The site on large ribosomal subunit protein uL29 from Archaeoglobus fulgidus poses a problem of mixed charge. Arginines and glutamates lie side by side on its helices, interspersed with leucines and bordered by a loop carrying glycine, tyrosine and another arginine. An antibody Fv has to accommodate both signs of charge along with the nonpolar surface between them.

Target sequence: MKAVKMKEIREMSREEKLRKLRELELELLKLRTLVRSGGAVENPGRINLIRKDIARLKMALCEEGYRV

Starting Fv: VH: QVQLVQSGAEVKKPGASVKVSCKASGYTFTEYAINWMRQAPGQGLEWMGWIIVRPNHPKYADKFQGRVTFTLDTSISTAYMELSRLRSDDTAVYYCARVDNEVNALAYWGQGTLVTVSS VL: DVVMTQSPLSLPVTLGQPASISCRSSQSLLDVIGNNHLHWYLQKPGQSPQLLIYKASNRASGVPDRFSGSGSGTDFTLKISRVEAEDVGVYYCMQSLHSPPTFGQGTKLEIK

The two are predicted to dock like this:
């Protein structure tokens, strides 16, 4: 899975950014819960890719004046 | 204390270009986007686009794509809006504005720049 | 583009009486977190717009408490409990959730 580039994120509407941010936060929560319960081995870099995309979305929202 | 000060009124002929400046003070210029709006006489407000200062990323409303350019001079905390191939219906007051991050809304507006396009 | 429709477009009011302005959007302005991205501005004669209400119901700094905003989703209302002379001007609603940001057509408030 490839990370979303900042240029693409900056072109998204505020609604799209907020929706994607919520989606990724839920996915991260699910993956962390699975790991803590001894579930399937995660993709080694997937949690880090999700964290980076969350940070990029938050940065772009902040740039337009919507601090989360 | 946040202040946006715009350049003075302009009179232009159809086909010309105009460049309006917006000088910012009272905050770190690179941390906030500058929005541009216009208002034709007796009409409502229309968003023209914005520019994220760092990393210098403009976004233009579709209506103005190809005619408007947003630029920056960060050394003097100034944003510019240039509108080309002017028409009489481009006669308007042009505003720059900045969001307040605490309220997530455009709270700081320049005083406006009247651009009159007439033959 | 999201269409913002204000009603009425002209609002003559007697000093000291209440006033109410409606704003309807063609799409919901409620985000997934629960915030409405609907703002109200007053443009007094000869002045730049000034922020009155942000996120549907929050008064901006320095705005008198006779101004209040309400509503959610697609229907929003600005109320002035007792109109004063300095309230004269054009009121705009504005949405900032969907691209591009869009304004209502304005409501001109006048003292009759």
């Amino acid at each position: 899975m490839k990370a979303v580039k900042m240029k693409e994120i900056r072109e998204m509407s505020r609604e799209e950014k907020l929706r994607k941010l919520r989606e990724l936060e839920l996915e991260l929560l699910k993956l962390r819960t699975l790991v803590r319960s001894g579930g399937a081995v995660e993709n080694p870099g997937r949690i880090n890719l999700i964290r980076k995309d969350i940070a990029r979305l938050k940065m772009a929202l902040c740039e337009e004046g919507y601090r989360v | 204390q946040v202040q946006l000060v715009q350049s003075g009124a302009e009179v232009k002929k159809p086909g010309a270009s105009v460049k309006v400046s917006c000088k910012a003070s009272g905050y770190t210029f690179t941390e906030y986007a500058i929005n541009w709006m216009r208002q034709a006489p007796g009409q409502g407000l229309e968003w023209m686009g914005w520019i994220i200062v760092r990393p210098n990323h403009p976004k233009y409303a579709d209506k103005f794509q190809g005619r408007v350019t947003f630029t920056l001079d960060t050394s003097i905390s100034t944003a510019y809006m240039e509108l080309s191939r002017l028409r009489s219906d481009d006669t308007a007051v042009y505003y720059c504005a900045r969001v307040d991050n605490e309220v997530n809304a455009l709270a700081y507006w320049g005083q406006g720049t009247l651009v009159t396009v007439s033959s | 583009d999201v269409v913002m429709t204000q009603s009425p477009l002209s609002l003559p009011v007697t000093l000291g009486q209440p006033a109410s302005i409606s704003c309807r959007s063609s799409q919901s302005l409620l985000d997934v977190i629960g915030n409405n991205h609907l703002h109200w501005y007053l443009q007094k004669p000869g002045q730049s717009p000034q922020l009155l209400i942000y996120k549907a119901s929050n008064r901006a700094s320095g705005v008198p408490d006779r101004f209040s905003g309400s509503g959610s989703g697609t229907d929003f209302t600005l109320k002035i409990s007792r109109v004063e002379a300095e309230d004269v001007g054009v009121y705009y609603c504005m949405q900032s959730l969907h691209s591009p940001p869009t304004f209502g057509q304005g409501t001109k408030l006048e003292i009759k």

Numbering runs sequentially along each chain, without an antibody numbering scheme. All structures and binding effects described here are predicted by computation, and none is measured at the bench. Each variant is compared with the baseline, the best design up to that point.

## Heavy-chain N101→R

This CDR-H3 mutation is favored by the calculation. The asparagine rests against target G65 and R67, whereas the arginine lies against G65 and C62 and hydrogen-bonds to the C62 backbone. Target R67 also gains a salt bridge from heavy-chain E102 and a hydrogen bond to its backbone from heavy-chain N104, so the benefit may be spread across the loop. The variant becomes the baseline.

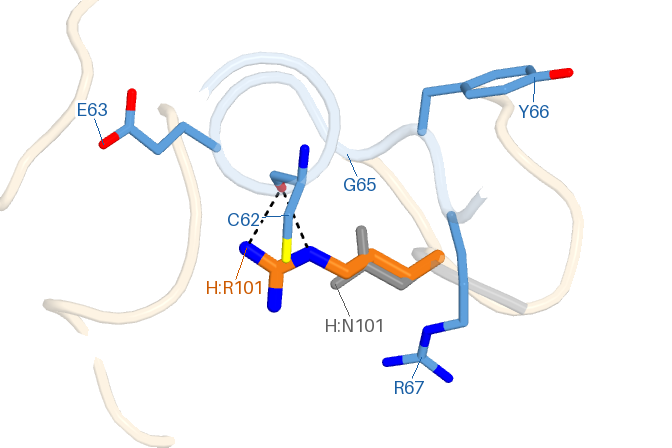
Heavy-chain N101→R, with the old side chain in gray, the new one in orange, and target C62, E63, G65, Y66 and R67 in blue. The close-ups each come from a single predicted structure, whose polar contacts are dashed; the discussion ignores those that don't recur across predictions.

## Light-chain D31→M

Predicted binding is sharply reduced by methionine at this CDR-L1 position. The aspartate touches target L18, but the variant cannot be placed reliably on the target, so its contacts offer no explanation. Aspartate stays.

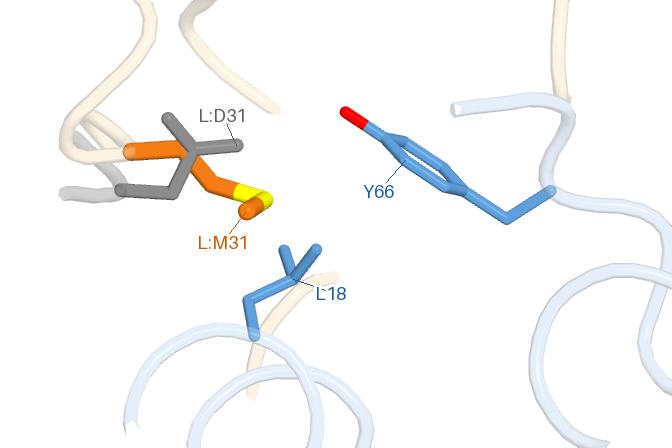
Light-chain D31→M, superimposed on the baseline pose, near target L18 and Y66.

## Heavy-chain N104→D

Aspartate at this CDR-H3 position is inferior by the score. It keeps the contact with target Y66 and forms a salt bridge with R14, but gives up the asparagine's hydrogen bond to the R67 backbone. A new charge pair apparently does not make up for the neutral amide's fit against the target loop.

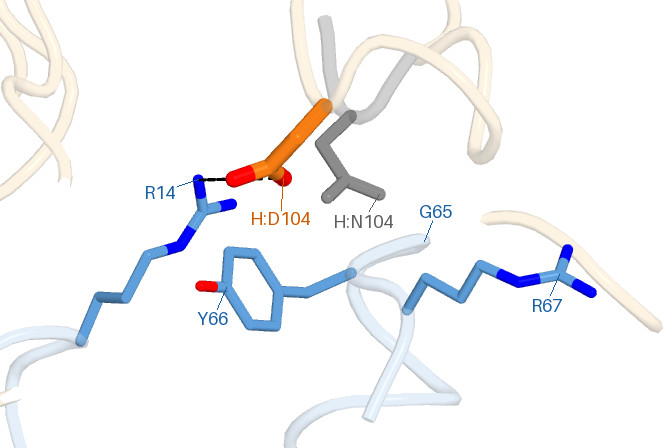
Heavy-chain N104→D with target R14, G65, Y66 and R67.

## Light-chain S96→D

This CDR-L3 mutation is predicted to stabilize the complex. Serine hydrogen-bonds to target R14, while aspartate sits against the same arginine and forms a salt bridge. Here the negative charge probably reinforces an existing pairing without sacrificing another partner. The mutation joins the baseline.

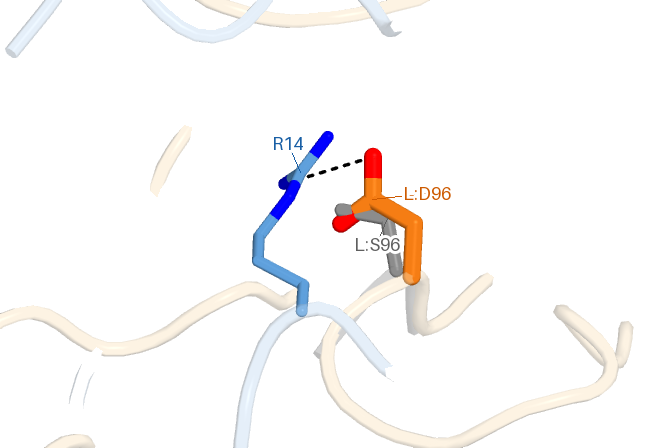
Light-chain S96→D beside target R14.

## Heavy-chain I52→K

Lysine in this CDR-H2 position is strongly disfavored by the calculation. Isoleucine contacts both target R10 and E63. Lysine forms a salt bridge with the glutamate but brings its positive charge near the arginine. Heavy-chain P55 also loses target R10, and heavy-chain H57 and K59 lose their hydrogen bonds to target E11. Repulsion and these losses plausibly outweigh the bridge.

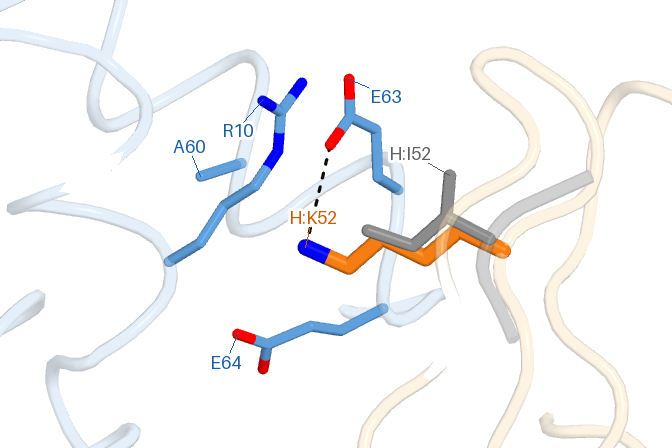
Heavy-chain I52→K among target R10, A60, E63 and E64.

## Light-chain D31→W

With tryptophan here, the Fv is much less likely to bind, by the model. The ring extends the aspartate's contact with target L18 to R19 and R22, while light-chain V32 loses its contact with target R19. Taken with the methionine result, this suggests that the position needs a small or acidic side chain more than added nonpolar surface.

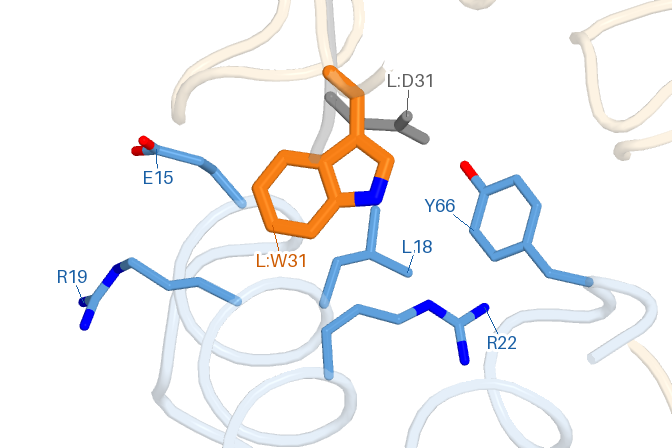
Light-chain D31→W with target E15, L18, R19, R22 and Y66.

## Heavy-chain K59→E

This charge reversal in CDR-H2 is predicted to destabilize the complex severely. Lysine donates a hydrogen bond to the backbone of target E11. Glutamate still touches that residue but cannot donate the bond, and it sets two negative charges close together, a likely source of the penalty. Heavy-chain H57 loses its hydrogen bond to target E11 as well.

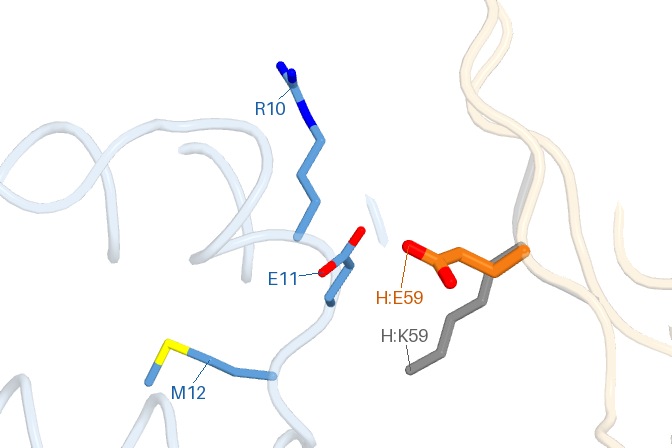
Heavy-chain K59→E near target R10, E11 and M12.

## Heavy-chain R101→H

Predicted binding is essentially unchanged with histidine. Like arginine, it touches target G65 and hydrogen-bonds to the C62 backbone. It also contacts and hydrogen-bonds to target R67, which loses its salt bridge with heavy-chain E102. These changes may roughly cancel, and the baseline keeps arginine.

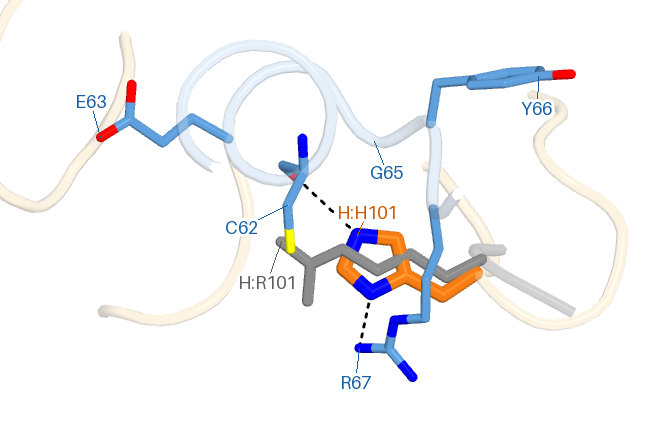
Heavy-chain R101→H with target C62, E63, G65, Y66 and R67.

## Heavy-chain N104→R

The arginine variant is far inferior by the score. It preserves the asparagine's contacts with target Y66 and the R67 backbone. Elsewhere, light-chain D31 gains a hydrogen bond to target Y66, and heavy-chain R101 no longer packs against target C62. These shifts hardly explain so large a penalty, though both charged replacements now rank below the neutral amide.

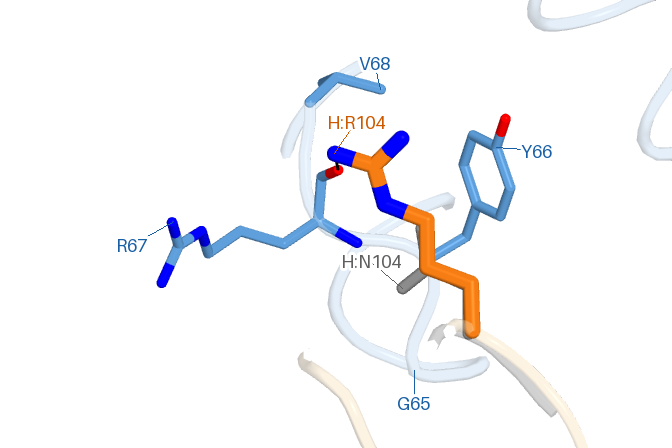
Heavy-chain N104→R alongside target G65, Y66, R67 and V68.

## Heavy-chain I52→Y

Tyrosine is disfavored by the calculation. It retains the isoleucine's contacts with target R10 and E63, reaches A60 and E64, and hydrogen-bonds to the latter. Heavy-chain V99 also comes to touch target E64. The added contacts do not account for the loss, although the ring may be an awkward fit.

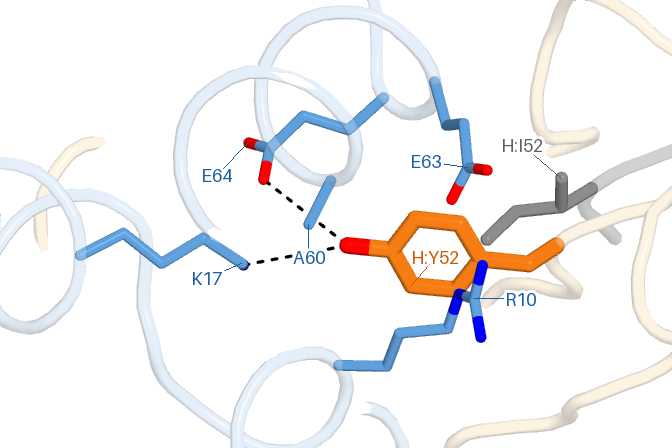
Heavy-chain I52→Y amid target R10, K17, A60, E63 and E64.

## Heavy-chain I52→R

Arginine at the same position reduces predicted binding. It touches both of the isoleucine's partners, adding a salt bridge to target E63 and a hydrogen bond to the R10 backbone. However, its charge lies near that of target R10, and heavy-chain H57 loses its bond to target E11. All three replacements are longer and more polar than isoleucine, suggesting that a compact nonpolar group best suits this spot between opposite charges.

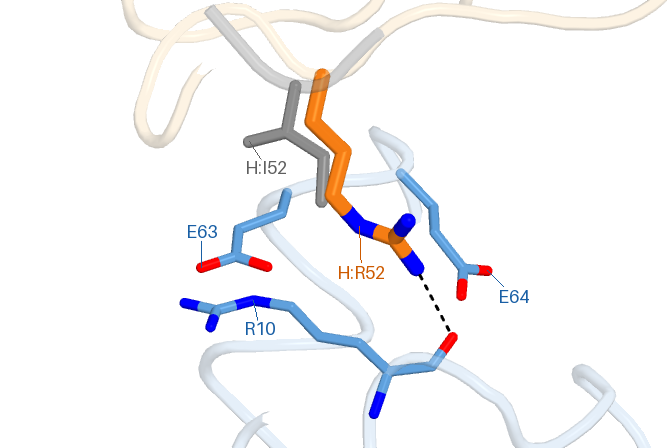
Heavy-chain I52→R with target R10, E63 and E64.

## Heavy-chain R101→W

The calculation has no real preference between tryptophan and arginine. The ring leans on target R67 and gives up the contacts with C62 and G65, including the backbone hydrogen bond. That bond therefore seems dispensable, and what arginine, histidine and tryptophan share may simply be more bulk than asparagine. Arginine is retained.

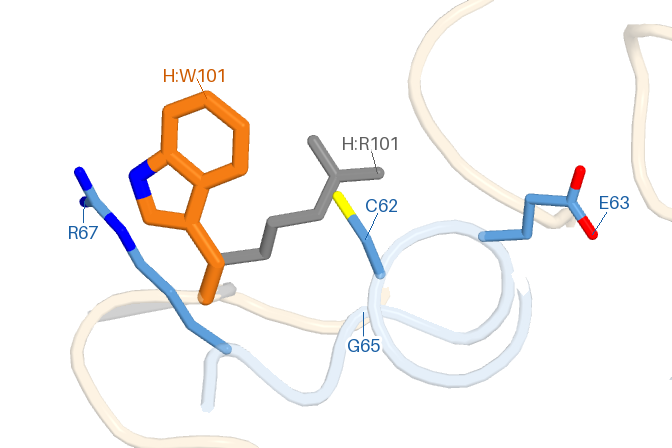
Heavy-chain R101→W near target C62, E63, G65 and R67.

## Light-chain L97→W

This CDR-L3 mutation makes the Fv far less likely to bind, by the model. Tryptophan keeps the leucine's contacts with target R14 and E15, including the backbone-to-backbone hydrogen bond with E15, and adds L18. Light-chain D31 loses target L18, and the heavy chain shifts: its V99 and R101 lose packing while its Y32, A33 and P55 gain some. The large ring may be unsettling the wider interface.

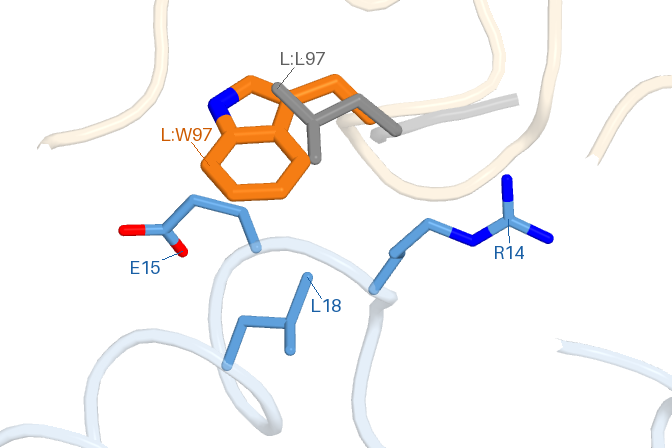
Light-chain L97→W beside target R14, E15 and L18.

## Light-chain L97→N

Predicted binding is also greatly reduced with asparagine. The backbone hydrogen bond and contact with target E15 survive, but neither this residue nor light-chain D96 now packs against target R14. Leucine seems to supply enough nonpolar surface to support that arginine without crowding its neighbors.

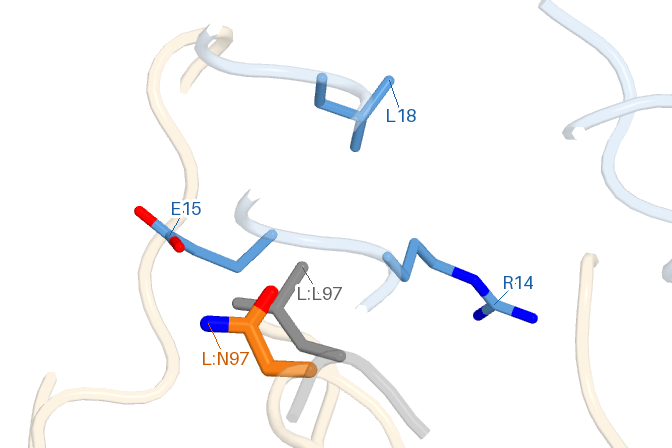
Light-chain L97→N beside target R14, E15 and L18.

## Heavy-chain E102→L

This CDR-H3 variant is about level with the baseline by the score. Glutamate forms a salt bridge with target R67, which leucine only grazes. The bridge appears to add little, as often happens when charged groups interact nearly as well with water. Glutamate stays.

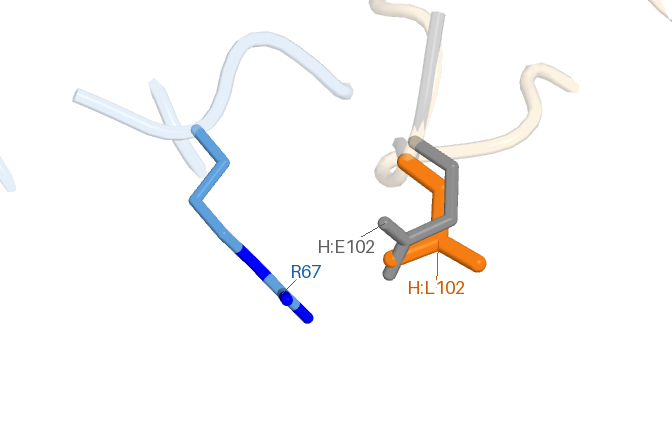
Heavy-chain E102→L with target R67.

## Heavy-chain N56→G

Glycine at this CDR-H2 position leaves predicted binding about the same. Neither residue makes a persistent contact with the target, which is consistent with a neutral result. The mutation is not carried forward.

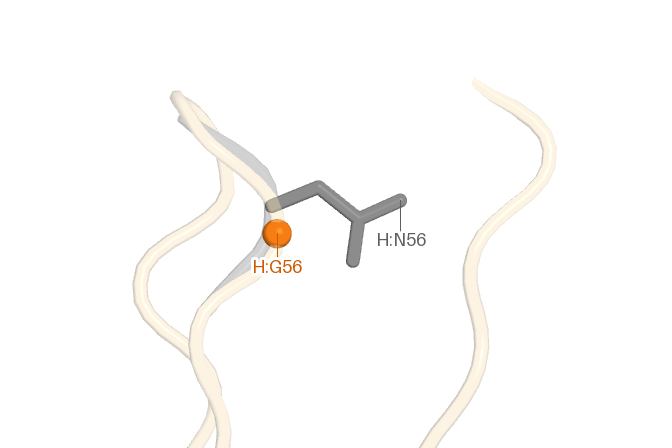
Heavy-chain N56→G, with no target residue near enough to be drawn.

## Light-chain I33→Y

Predicted binding is improved by this CDR-L1 mutation. Isoleucine has no lasting contact with the target, whereas tyrosine lies along target L18, L21, R22 and E25 and hydrogen-bonds to E25 and the R22 backbone. A ring tipped with a hydroxyl plausibly suits a helix that offers leucines next to polar groups. The variant becomes the baseline.

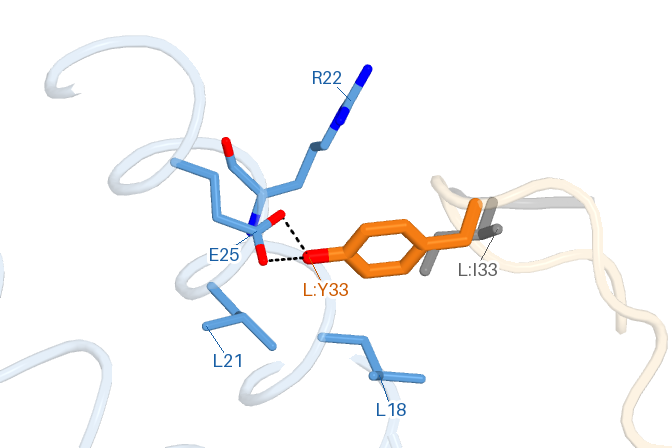
Light-chain I33→Y with target L18, L21, R22 and E25.

## Light-chain N35→V

Valine at this CDR-L1 position is predicted neither to stabilize nor to destabilize the complex appreciably. In this baseline the asparagine only brushes target Y66, and valine does the same, so little seems to depend on the amide. Asparagine remains.

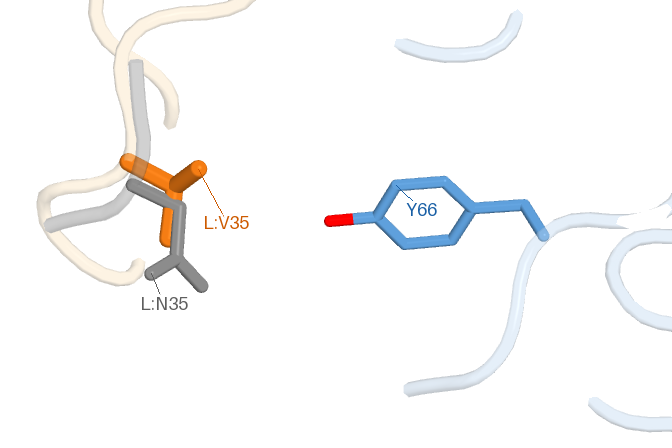
Light-chain N35→V near target Y66.

## The resulting design

The best design combines heavy-chain N101→R with light-chain I33→Y/S96→D. It is far superior to the starting Fv by the score, and its interface is predicted with confidence.

Final Fv: VH: QVQLVQSGAEVKKPGASVKVSCKASGYTFTEYAINWMRQAPGQGLEWMGWIIVRPNHPKYADKFQGRVTFTLDTSISTAYMELSRLRSDDTAVYYCARVDREVNALAYWGQGTLVTVSS VL: DVVMTQSPLSLPVTLGQPASISCRSSQSLLDVYGNNHLHWYLQKPGQSPQLLIYKASNRASGVPDRFSGSGSGTDFTLKISRVEAEDVGVYYCMQDLHSPPTFGQGTKLEIK

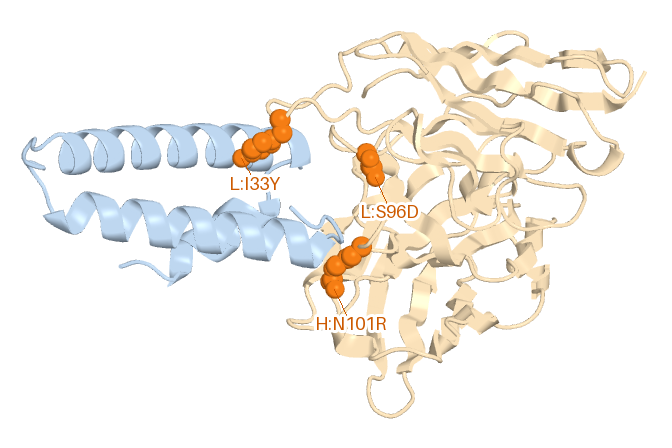
The final complex, with the target in pale blue, the Fv in pale orange, and heavy-chain R101 and light-chain Y33 and D96 as orange spheres.

On the light chain, the predictions favor an acidic residue at 96 to pair with target R14, supported by a medium-sized nonpolar leucine at 97. They also favor tyrosine at 33 to cover the target helix from L18 to E25, and the small aspartate at 31 over bulkier nonpolar residues.

On the heavy chain, they favor compact isoleucine at 52 beside target E63, lysine over glutamate at 59, and neutral asparagine at 104 against target Y66 and R67. Heavy-chain position 101 does about equally well with arginine, histidine or tryptophan. Heavy-chain 56 and 102 and light-chain 35 each tolerate the one replacement tried.

The predictions argue against placing like charges beside target R10 or E11, charging heavy-chain 104, or putting large rings at heavy-chain 52 and light-chain 31 and 97. On this surface, an extra salt bridge or a broader contact is most likely to improve predicted binding when it leaves the surrounding interactions intact.